Swaps in an antibody Fv directed at acylphosphatase

The target is an acylphosphatase from Cellvibrionaceae: MEIKKGWVSGRVQGVGFRYFTQQTAESLGLEGYAKNLSDGRVEVLLSGPSSRITEAQQALTLGPELARVSSVEWMDVDAESAMAGFRIL

The starting Fv, with heavy (HC) and light (LC) chains each numbered sequentially, is: VH: QVQLQQSGAEVMKPGASVKISCKGTGYDFTKFNMEWVKQRPGHGLERIGEIEPKYGDTNYNEKFRGKATFTADKSSKTAYMQLSSLTSEDSAVYYCARMLSKKDKEEYWGQGTSVTVSS VL: DVLMTQTPLSLPVSLGDQASISCRSSQSLVDIRGDTLLEWYLQKPGQSPKLLIYKLSNRYSGVPDRFSGSGSGTDFTLKISRVEAEDLGVYYCFQGLTNNPTFGGGTKLEIK

Modelled complex:
């Protein structure tokens, strides 16, 4: 069980990216959130099995049909507040 | 055949609000964003923002935040843009457009809707 | 926001001339897959804009091969090998990479 936090840059707000992330995470049994940041990025938290997080990360690099991802940054997170489900923020 | 049909020209007074429609036919309305573009007389094209119709997800150019509001009605396959607190600077032609996607190489524009704000 | 600077503002030509329009972006337009998300549009008088070029150099369906796009991640050129009357109008570059996609200011192609 791992926690990773990521920041997705590009044309990623207003294109259904957070909802795509939610669907992806739920289908993989992951918890966390997808949050629109004021700087235009989407912040993502993924919590769950390492192999499932890797699958989600690969899907987020592509994004939904309408998104254009320019870059993605990820970091390991040692601890975060416990979170149930996957939230859109 | 894809078609984006916009509502007709509007003549408005300062301070009023106007709602422009864009009906998208000939495709799955929920699978493509609708974008909105402003063109003032003697000026270039200025992108206002976009709406993803399946979830209602929106994004606005910061210049238009609070000025423009996007909605979409999936059952009527119609996107809307409301402009509030109209001033003479809102006098323009407004376009809706369905822009290219990663897998779909087709792009379509509405015919434009003229909005004139006069005292 | 990404600034898209077009030059010249006006480009007078004779029919049959080669025309070249420049666009510069304030940041790279290259996405995570290596695609350059630059587009060119033509707006003829009284018409909606029409897509000519996407992803830097790909001609949109139905666009004549006298139109070509080229460039780097920040410097772009649209060329018209032999201008015809139907090519007259205002040309816009457009970046679709960032959260707020932006148009260039336009270049008017007109007869001398």
């Amino acid at each position: 069980m791992e926690i990773k936090k990521g920041w997705v840059s590009g044309r990623v707000q207003g294109v259904g990216f957070r909802y795509f992330t939610q669907q992806t995470a739920e289908s993989l049994g992951l918890e966390g959130y997808a949050k629109n940041l004021s700087d235009g990025r989407v912040e993502v938290l993924l919590s769950g099995p390492s192999s499932r997080i890797t699958e989600a990360q690969q899907a987020l690099t592509l994004g939904p049909e309408l998104a254009r991802v320019s870059s993605v940054e990820w970091m390991d997170v040692d601890a975060e507040s416990a979170m149930a489900g996957f939230r859109i923020l | 055949q894809v078609q984006l049909q916009q509502s007709g020209a509007e003549v408005m007074k300062p301070g009023a609000s106007v709602k422009i429609s864009c009906k998208g036919t000939g495709y799955d309305f929920t699978k493509f964003n609708m974008e909105w573009v402003k063109q003032r007389p003697g000026h270039g094209l200025e992108r206002i923002g976009e709406i993803e119709p399946k979830y209602g997800d929106t994004n606005y150019n910061e210049k238009f935040r609070g000025k423009a509001t996007f909605t979409a009605d999936k059952s009527s396959k119609t996107a809307y843009m409301q402009l509030s607190s109209l001033t003479s600077e809102d006098s323009a032609v407004y376009y809706c457009a369905r822009m290219l996607s990663k897998k779909d190489k087709e792009e379509y524009w509405g015919q434009g809707t003229s909005v004139t704000v006069s005292s | 926001d990404v600034l898209m600077t077009q030059t010249p503002l006006s480009l007078p030509v004779s029919l049959g001339d080669q025309a070249s329009i420049s666009c510069r972006s304030s940041q790279s337009l290259v996405d995570i897959r290596g695609d350059t998300l630059l587009e060119w549009y033509l707006q003829k008088p009284g018409q909606s804009p029409k897509l000519l070029i996407y992803k830097l150099s790909n001609r949109y369906s139905g666009v004549p091969d006298r139109f070509s796009g080229s460039g780097s991640g920040t410097d772009f050129t649209l060329k018209i090998s032999r201008v015809e009357a139907e090519d007259l109008g205002v040309y816009y570059c457009f970046q679709g990479l960032t959260n707020n996609p932006t148009f260039g200011g336009g270049t008017k192609l007109e007869i001398k």

Every structure and outcome below comes from computational prediction, and no binding has been measured.

1. The first candidate is LC Ile32Val/Gly96Thr/Asn99Ser. In the starting parent, LC Ile32 rests against target Thr61 and Val69 to Ser71, LC Gly96 grazes target Arg11 and Arg68, and LC Asn99 hydrogen-bonds to target Gly10 and Gln13. The predicted effect is a severe impairment, and the parent stays. No reliable binding pose emerges, so the contacts cannot explain the loss or assign it to one swap.

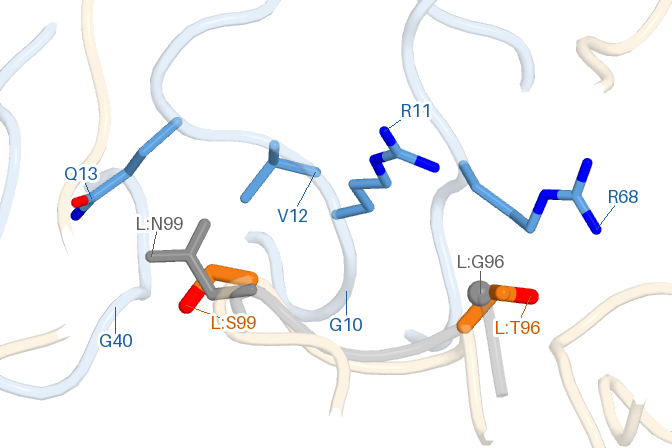
LC Asn99Ser/Gly96Thr near target Gly10, Arg11, Gln13 and Arg68, with old side chains gray, new ones orange and target residues blue. Dashes in these pictures mark polar contacts in a single prediction; the discussion ignores those that don't recur across predictions.

2. HC Glu50Leu/LC Ile32Leu replaces a glutamate salt-bridged to target Arg11 and an isoleucine whose backbone pairs with target Val69 and Ser70. The variant is predicted to engage the target less strongly than the parent and is set aside. HC Leu50 lies against target Gly14, while LC Leu32 loses the backbone pairing and the contact with target Thr61. New salt bridges elsewhere apparently fail to compensate. Depriving target Arg11 of a polar partner and loosening the backbone pairing are both plausible causes.

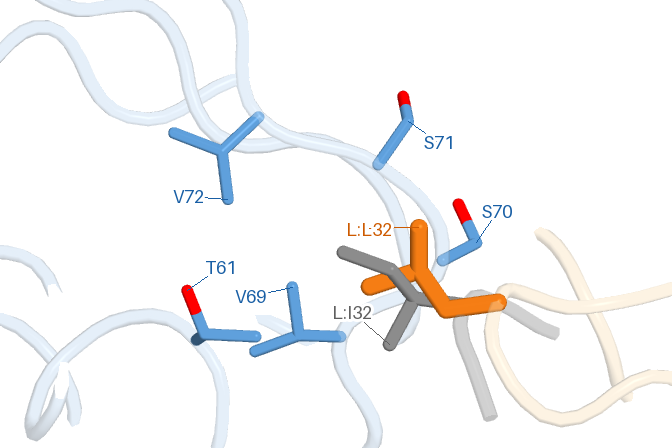
LC Ile32Leu beside target Thr61 and Val69 to Val72.

3. HC Asn33Gly/LC Gly96Ser removes a CDR-H1 side chain that bonds to the backbone of target Gly14 and contacts Leu66, and enlarges the glycine near target Arg11 and Arg68. Versus the parent, it is predicted to bind better, and both swaps are carried forward. Neither new residue makes much contact, but HC Glu52 now reaches target Leu66, and HC Lys102 pairs backbones with target Glu65. The room freed in CDR-H1 may let neighbouring loops settle closer, although the two swaps cannot be separated.

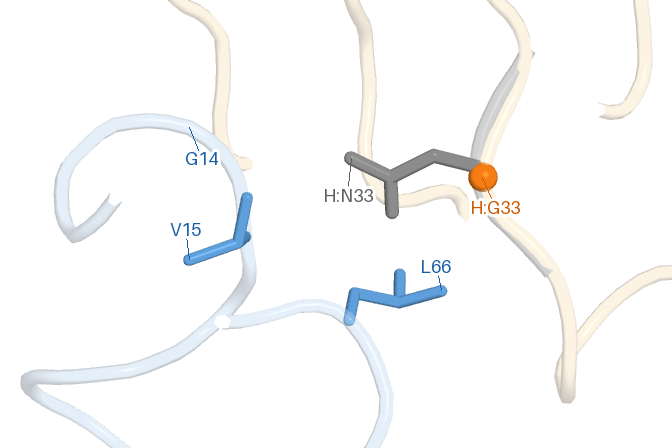
HC Asn33Gly beside target Gly14, Val15 and Leu66.

4. In HC Phe32Val/Tyr55Arg, the outgoing phenylalanine only brushes target Leu66, whereas the tyrosine lies against target Tyr19 and hydrogen-bonds to Gln23. The pair is a predicted loss for binding and is dropped. HC Val32 has no stable target contact, HC Arg55 keeps only the contact with target Tyr19, and HC Asp57 loses a bond to target Gly14. The tyrosine may suit this helical surface better, or the phenylalanine may support its own loop.

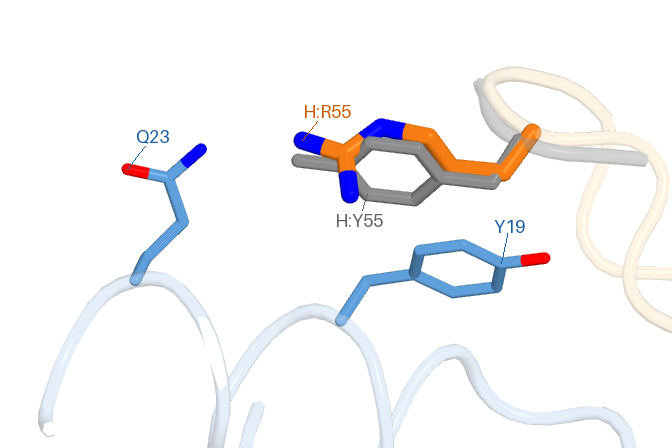
HC Tyr55Arg beside target Tyr19 and Gln23.

5. HC Gly33Phe/Glu52Asp alters a glycine at the edge of target Leu66 and a glutamate resting on target Val15 and Leu66. Relative to the parent, the swaps are expected to make the Fv a far poorer binder, and neither is kept. The complex has no dependable pose to interpret. Crowding by the phenyl ring is a reasonable guess, but that swap is not tested alone.

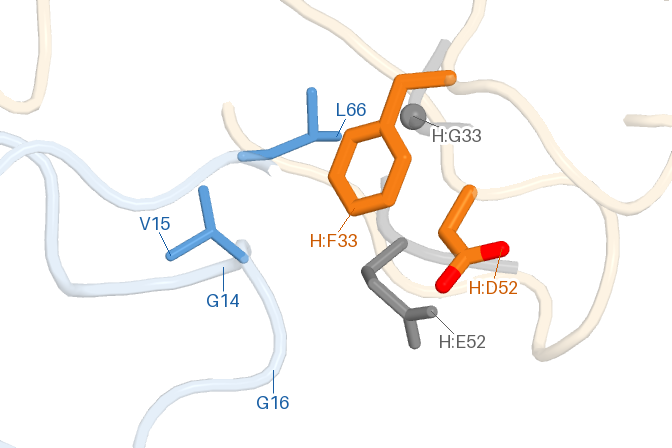
HC Gly33Phe/Glu52Asp beside target Gly14 to Gly16 and Leu66.

6. HC Asp57Val/HC Lys103Leu/LC Asn99Tyr spans three loops. The aspartate bonds to the backbone of target Gly14 to Gly16 and forms a salt bridge with Arg18, the lysine contacts target Glu65, and the asparagine bonds to target Gly10, Val12, Gln13 and Gly40. Against the parent, the variant loses heavily on predicted affinity and is discarded. Its placement on the target is uncertain. Trading polar groups for largely hydrophobic ones probably dismantles hydrogen bonding, though each swap's share is unknown.

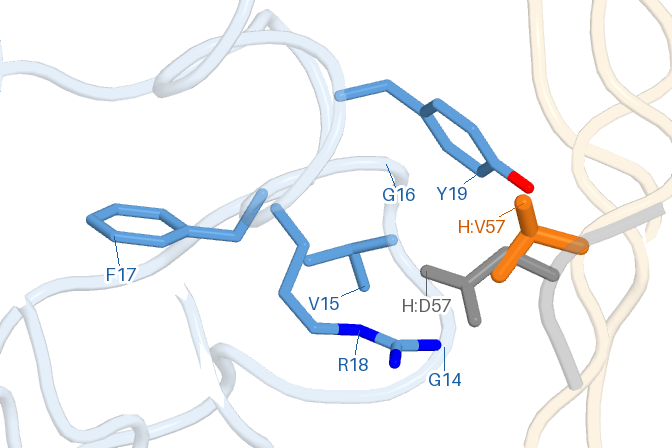
HC Asp57Val beside target Gly14 to Tyr19.

7. HC Ser101Thr adds a methyl group to a CDR-H3 serine that touches and hydrogen-bonds to target Glu65. The prediction is a probable improvement, and this candidate becomes the parent. The threonine keeps those interactions, adds contact with target Leu66 and bonds through its backbone to target Arg68. Its branched side chain likely fills space and steadies the loop while preserving the hydroxyl.

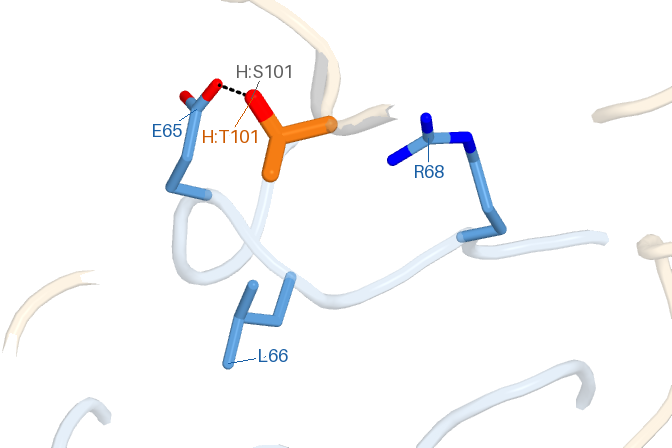
HC Ser101Thr beside target Glu65, Leu66 and Arg68.

8. HC Met34Ile/HC Glu52Asp/LC Ile32Thr changes a methionine without lasting target contact, the glutamate on target Val15 and Leu66, and the isoleucine on target Thr61 and Val69 to Ser71. As modelled, the variant engages the target less strongly than the parent, which is retained. HC Asp52 keeps its packing and adds a bond to target Gly16. LC Thr32 bonds to the backbone of target Thr61 and Val69 but leaves Ser71, and HC Lys102 loses its bond to target Ala67. These mixed changes do not clearly explain the result; HC Ile34 may disturb packing within the Fv.

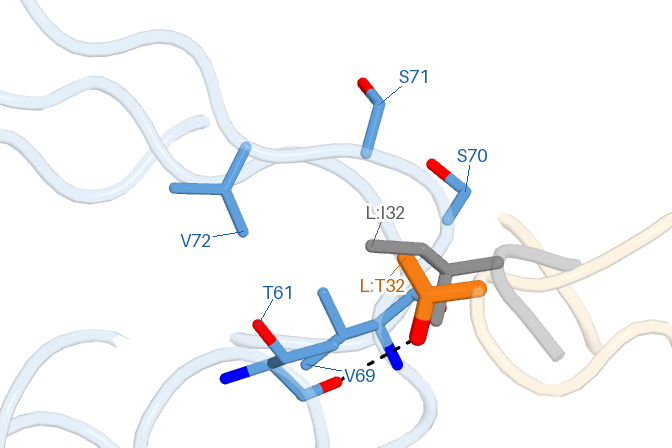
LC Ile32Thr beside target Thr61 and Val69 to Val72.

9. HC Glu50Gln removes the charge from a salt-bridge partner of target Arg11. Versus the parent, it is predicted to bind about equally well, and it is not adopted. The glutamine hydrogen-bonds to target Arg11 and the backbone of Gln13, and touches Gly14. Neutral polar contacts therefore seem able to replace the salt bridge here.

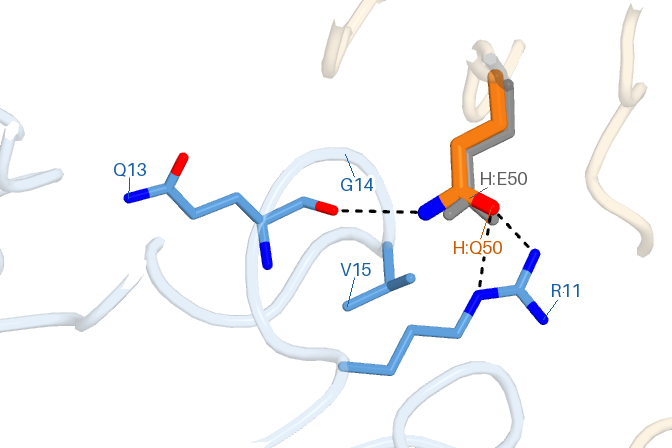
HC Glu50Gln beside target Arg11 and Gln13 to Val15.

10. HC Lys31Asp reverses the charge of a CDR-H1 residue that only skims target Leu66. The swap is computed to be essentially binding-neutral, so the parent stands. The aspartate is just as peripheral, which probably explains why its charge matters little.

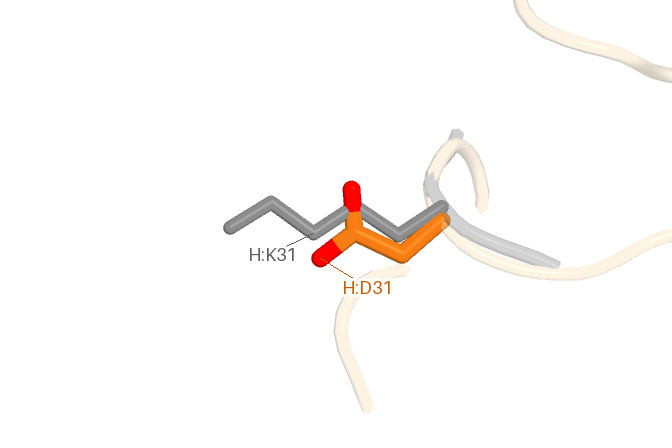
HC Lys31Asp, with no target residue near enough to be drawn.

11. LC Leu97Met changes a CDR-L3 residue that pairs backbones with target Arg11 and leans on Ser70. Relative to the parent, it makes the Fv a poorer predicted binder, and leucine stays. The backbone bond survives, but contact with target Ser70 disappears. LC Ile32 also parts from target Thr61, and HC Lys102 loses its bond to target Ala67. Branched leucine presumably fits this surface better than flexible methionine.

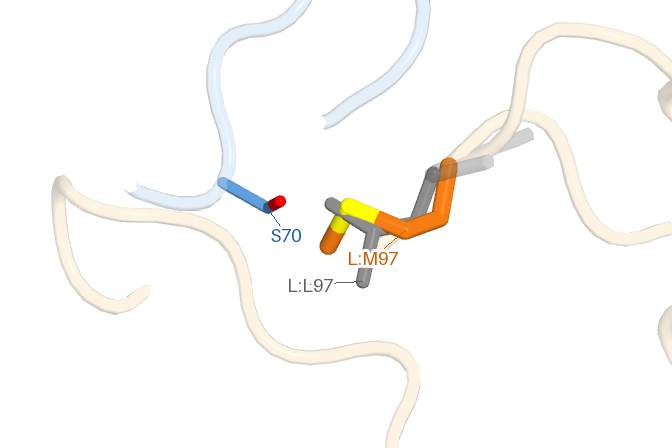
LC Leu97Met beside target Ser70.

12. HC Glu52Asp/Gly56Asp/Thr58Ile lies wholly within CDR-H2. The glutamate contacts target Val15 and Leu66, the glycine has no persistent partner, and the threonine grazes target Gly14. Against the parent, the variant wins on predicted affinity, and all three swaps are carried forward. The new residues make much the same contacts as the old, while HC Tyr55 gains contact with target Gly16 and bonds elsewhere to target Gly14 and Ala67 lapse. The contacts offer little explanation, though the swaps together may favor a better-fitting loop shape.

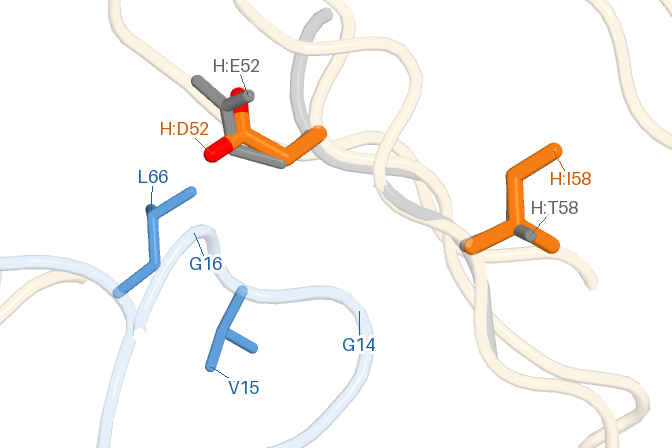
HC Glu52Asp/Thr58Ile beside target Gly14 to Gly16 and Leu66.

13. LC Ile32Thr now appears alone, replacing an isoleucine that touches target Thr61, Val69 and Ser71 and pairs backbones with Val69 and Ser70. The prediction is a probable wash, and the parent is unchanged. The threonine keeps backbone pairing with target Val69, rests on Val69 and Ser70, and adds hydrogen bonds to the Thr61 and Val69 backbone. These polar gains appear to offset the contacts it gives up.

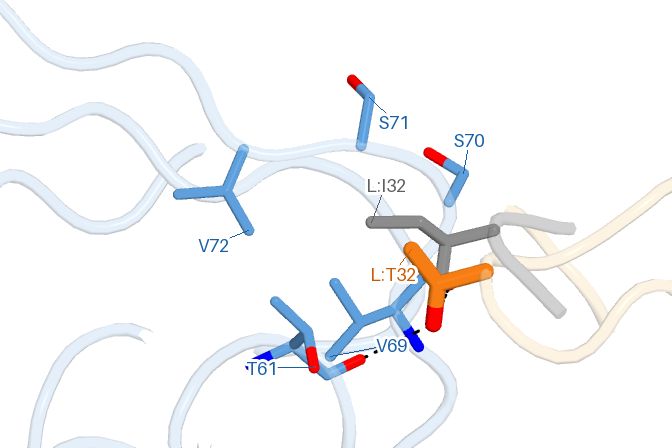
LC Ile32Thr with target Thr61, Val69, Ser70 and Ser71.

14. LC Asn99Arg replaces an asparagine that bonds to the backbone of target Gly10 and Gln13 and nestles against Gln13 and Gly40. The variant is expected to engage the target less strongly than the parent and is not kept. The arginine retains target Gly10 and Gly40 and reaches the backbone of Ser38, but abandons Gln13. A compact amide seems to suit this niche better, even though HC Lys102 regains its bond to target Ala67 in the variant.

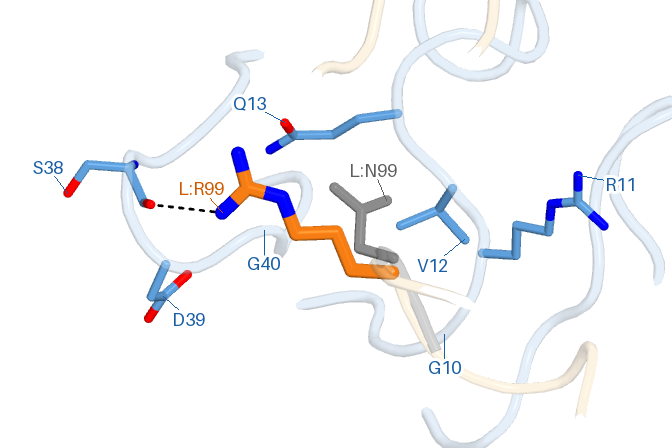
LC Asn99Arg beside target Gly10 to Gln13 and Ser38 to Gly40.

15. HC Lys31Met/Asp57Ser changes the peripheral lysine near target Leu66 and the aspartate that bonds to the backbone of target Val15 and Gly16, touches Tyr19 and pairs with Arg18. Versus the parent, it is predicted to bind far worse, and the parent remains. HC Met31 makes no steady contact, HC Ser57 holds only target Gly14, and neighbouring contacts with target Val15 and Gln23 are lost. Since HC position 31 tolerates a charge reversal, the missing carboxylate is the likelier cause, although that swap is not isolated.

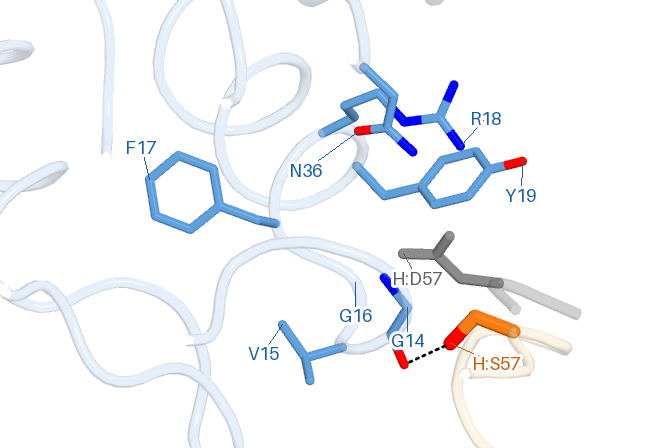
HC Asp57Ser beside target Gly14 to Tyr19 and Asn36.

The best design is candidate 12, which carries HC Asn33Gly/Glu52Asp/Gly56Asp/Thr58Ile/Ser101Thr and LC Gly96Ser. Its interface is modelled with confidence, and it is predicted to bind far better than the starting Fv.

Its sequence is: VH: QVQLQQSGAEVMKPGASVKISCKGTGYDFTKFGMEWVKQRPGHGLERIGEIDPKYDDINYNEKFRGKATFTADKSSKTAYMQLSSLTSEDSAVYYCARMLTKKDKEEYWGQGTSVTVSS VL: DVLMTQTPLSLPVSLGDQASISCRSSQSLVDIRGDTLLEWYLQKPGQSPKLLIYKLSNRYSGVPDRFSGSGSGTDFTLKISRVEAEDLGVYYCFQSLTNNPTFGGGTKLEIK

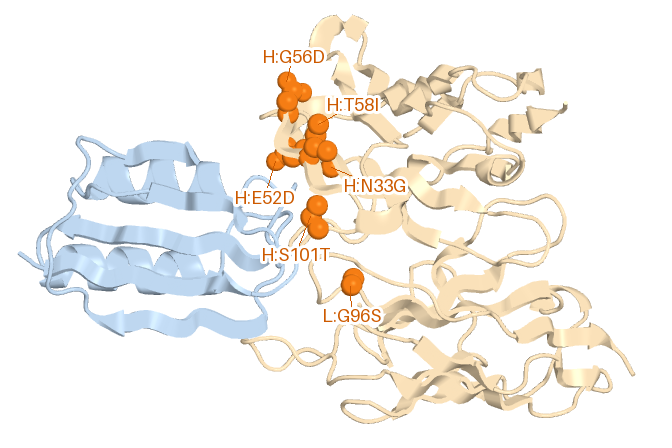
The final complex, with the target pale blue, the binder pale orange and side chains that differ from the start as orange spheres.

The predictions favor a binder that offers compact polar groups to the target stretch from Gly10 to Tyr19. Aspartate at HC 57 meets both the exposed backbone and target Arg18, while asparagine at LC 99 fits against target Gln13. Target Arg11 pairs with HC Glu35 and with HC 50, where either glutamate or glutamine serves. Tyrosine at HC 55 covers target Tyr19 and reaches Gln23.

Along target Thr61 to Ser71, the predictions favor threonine at HC 101, next to the HC Lys102 and Lys103 that hold target Glu65, and leucine at LC 97 against target Ser70. LC 32 accepts isoleucine or threonine, both of which preserve backbone pairing with target Val69. Glycine at HC 33, serine at LC 96 and the revised CDR-H2 are supported only in their combinations, and charge at HC 31 matters little.

The clearest things to avoid are long, flexible replacements in CDR-L3, namely methionine at LC 97 and arginine at LC 99. Less certainly, because the evidence comes from combined swaps, the predictions also disfavor bulk at HC 33, a hydrophobic residue at HC 50, arginine at HC 55 and loss of the carboxylate at HC 57.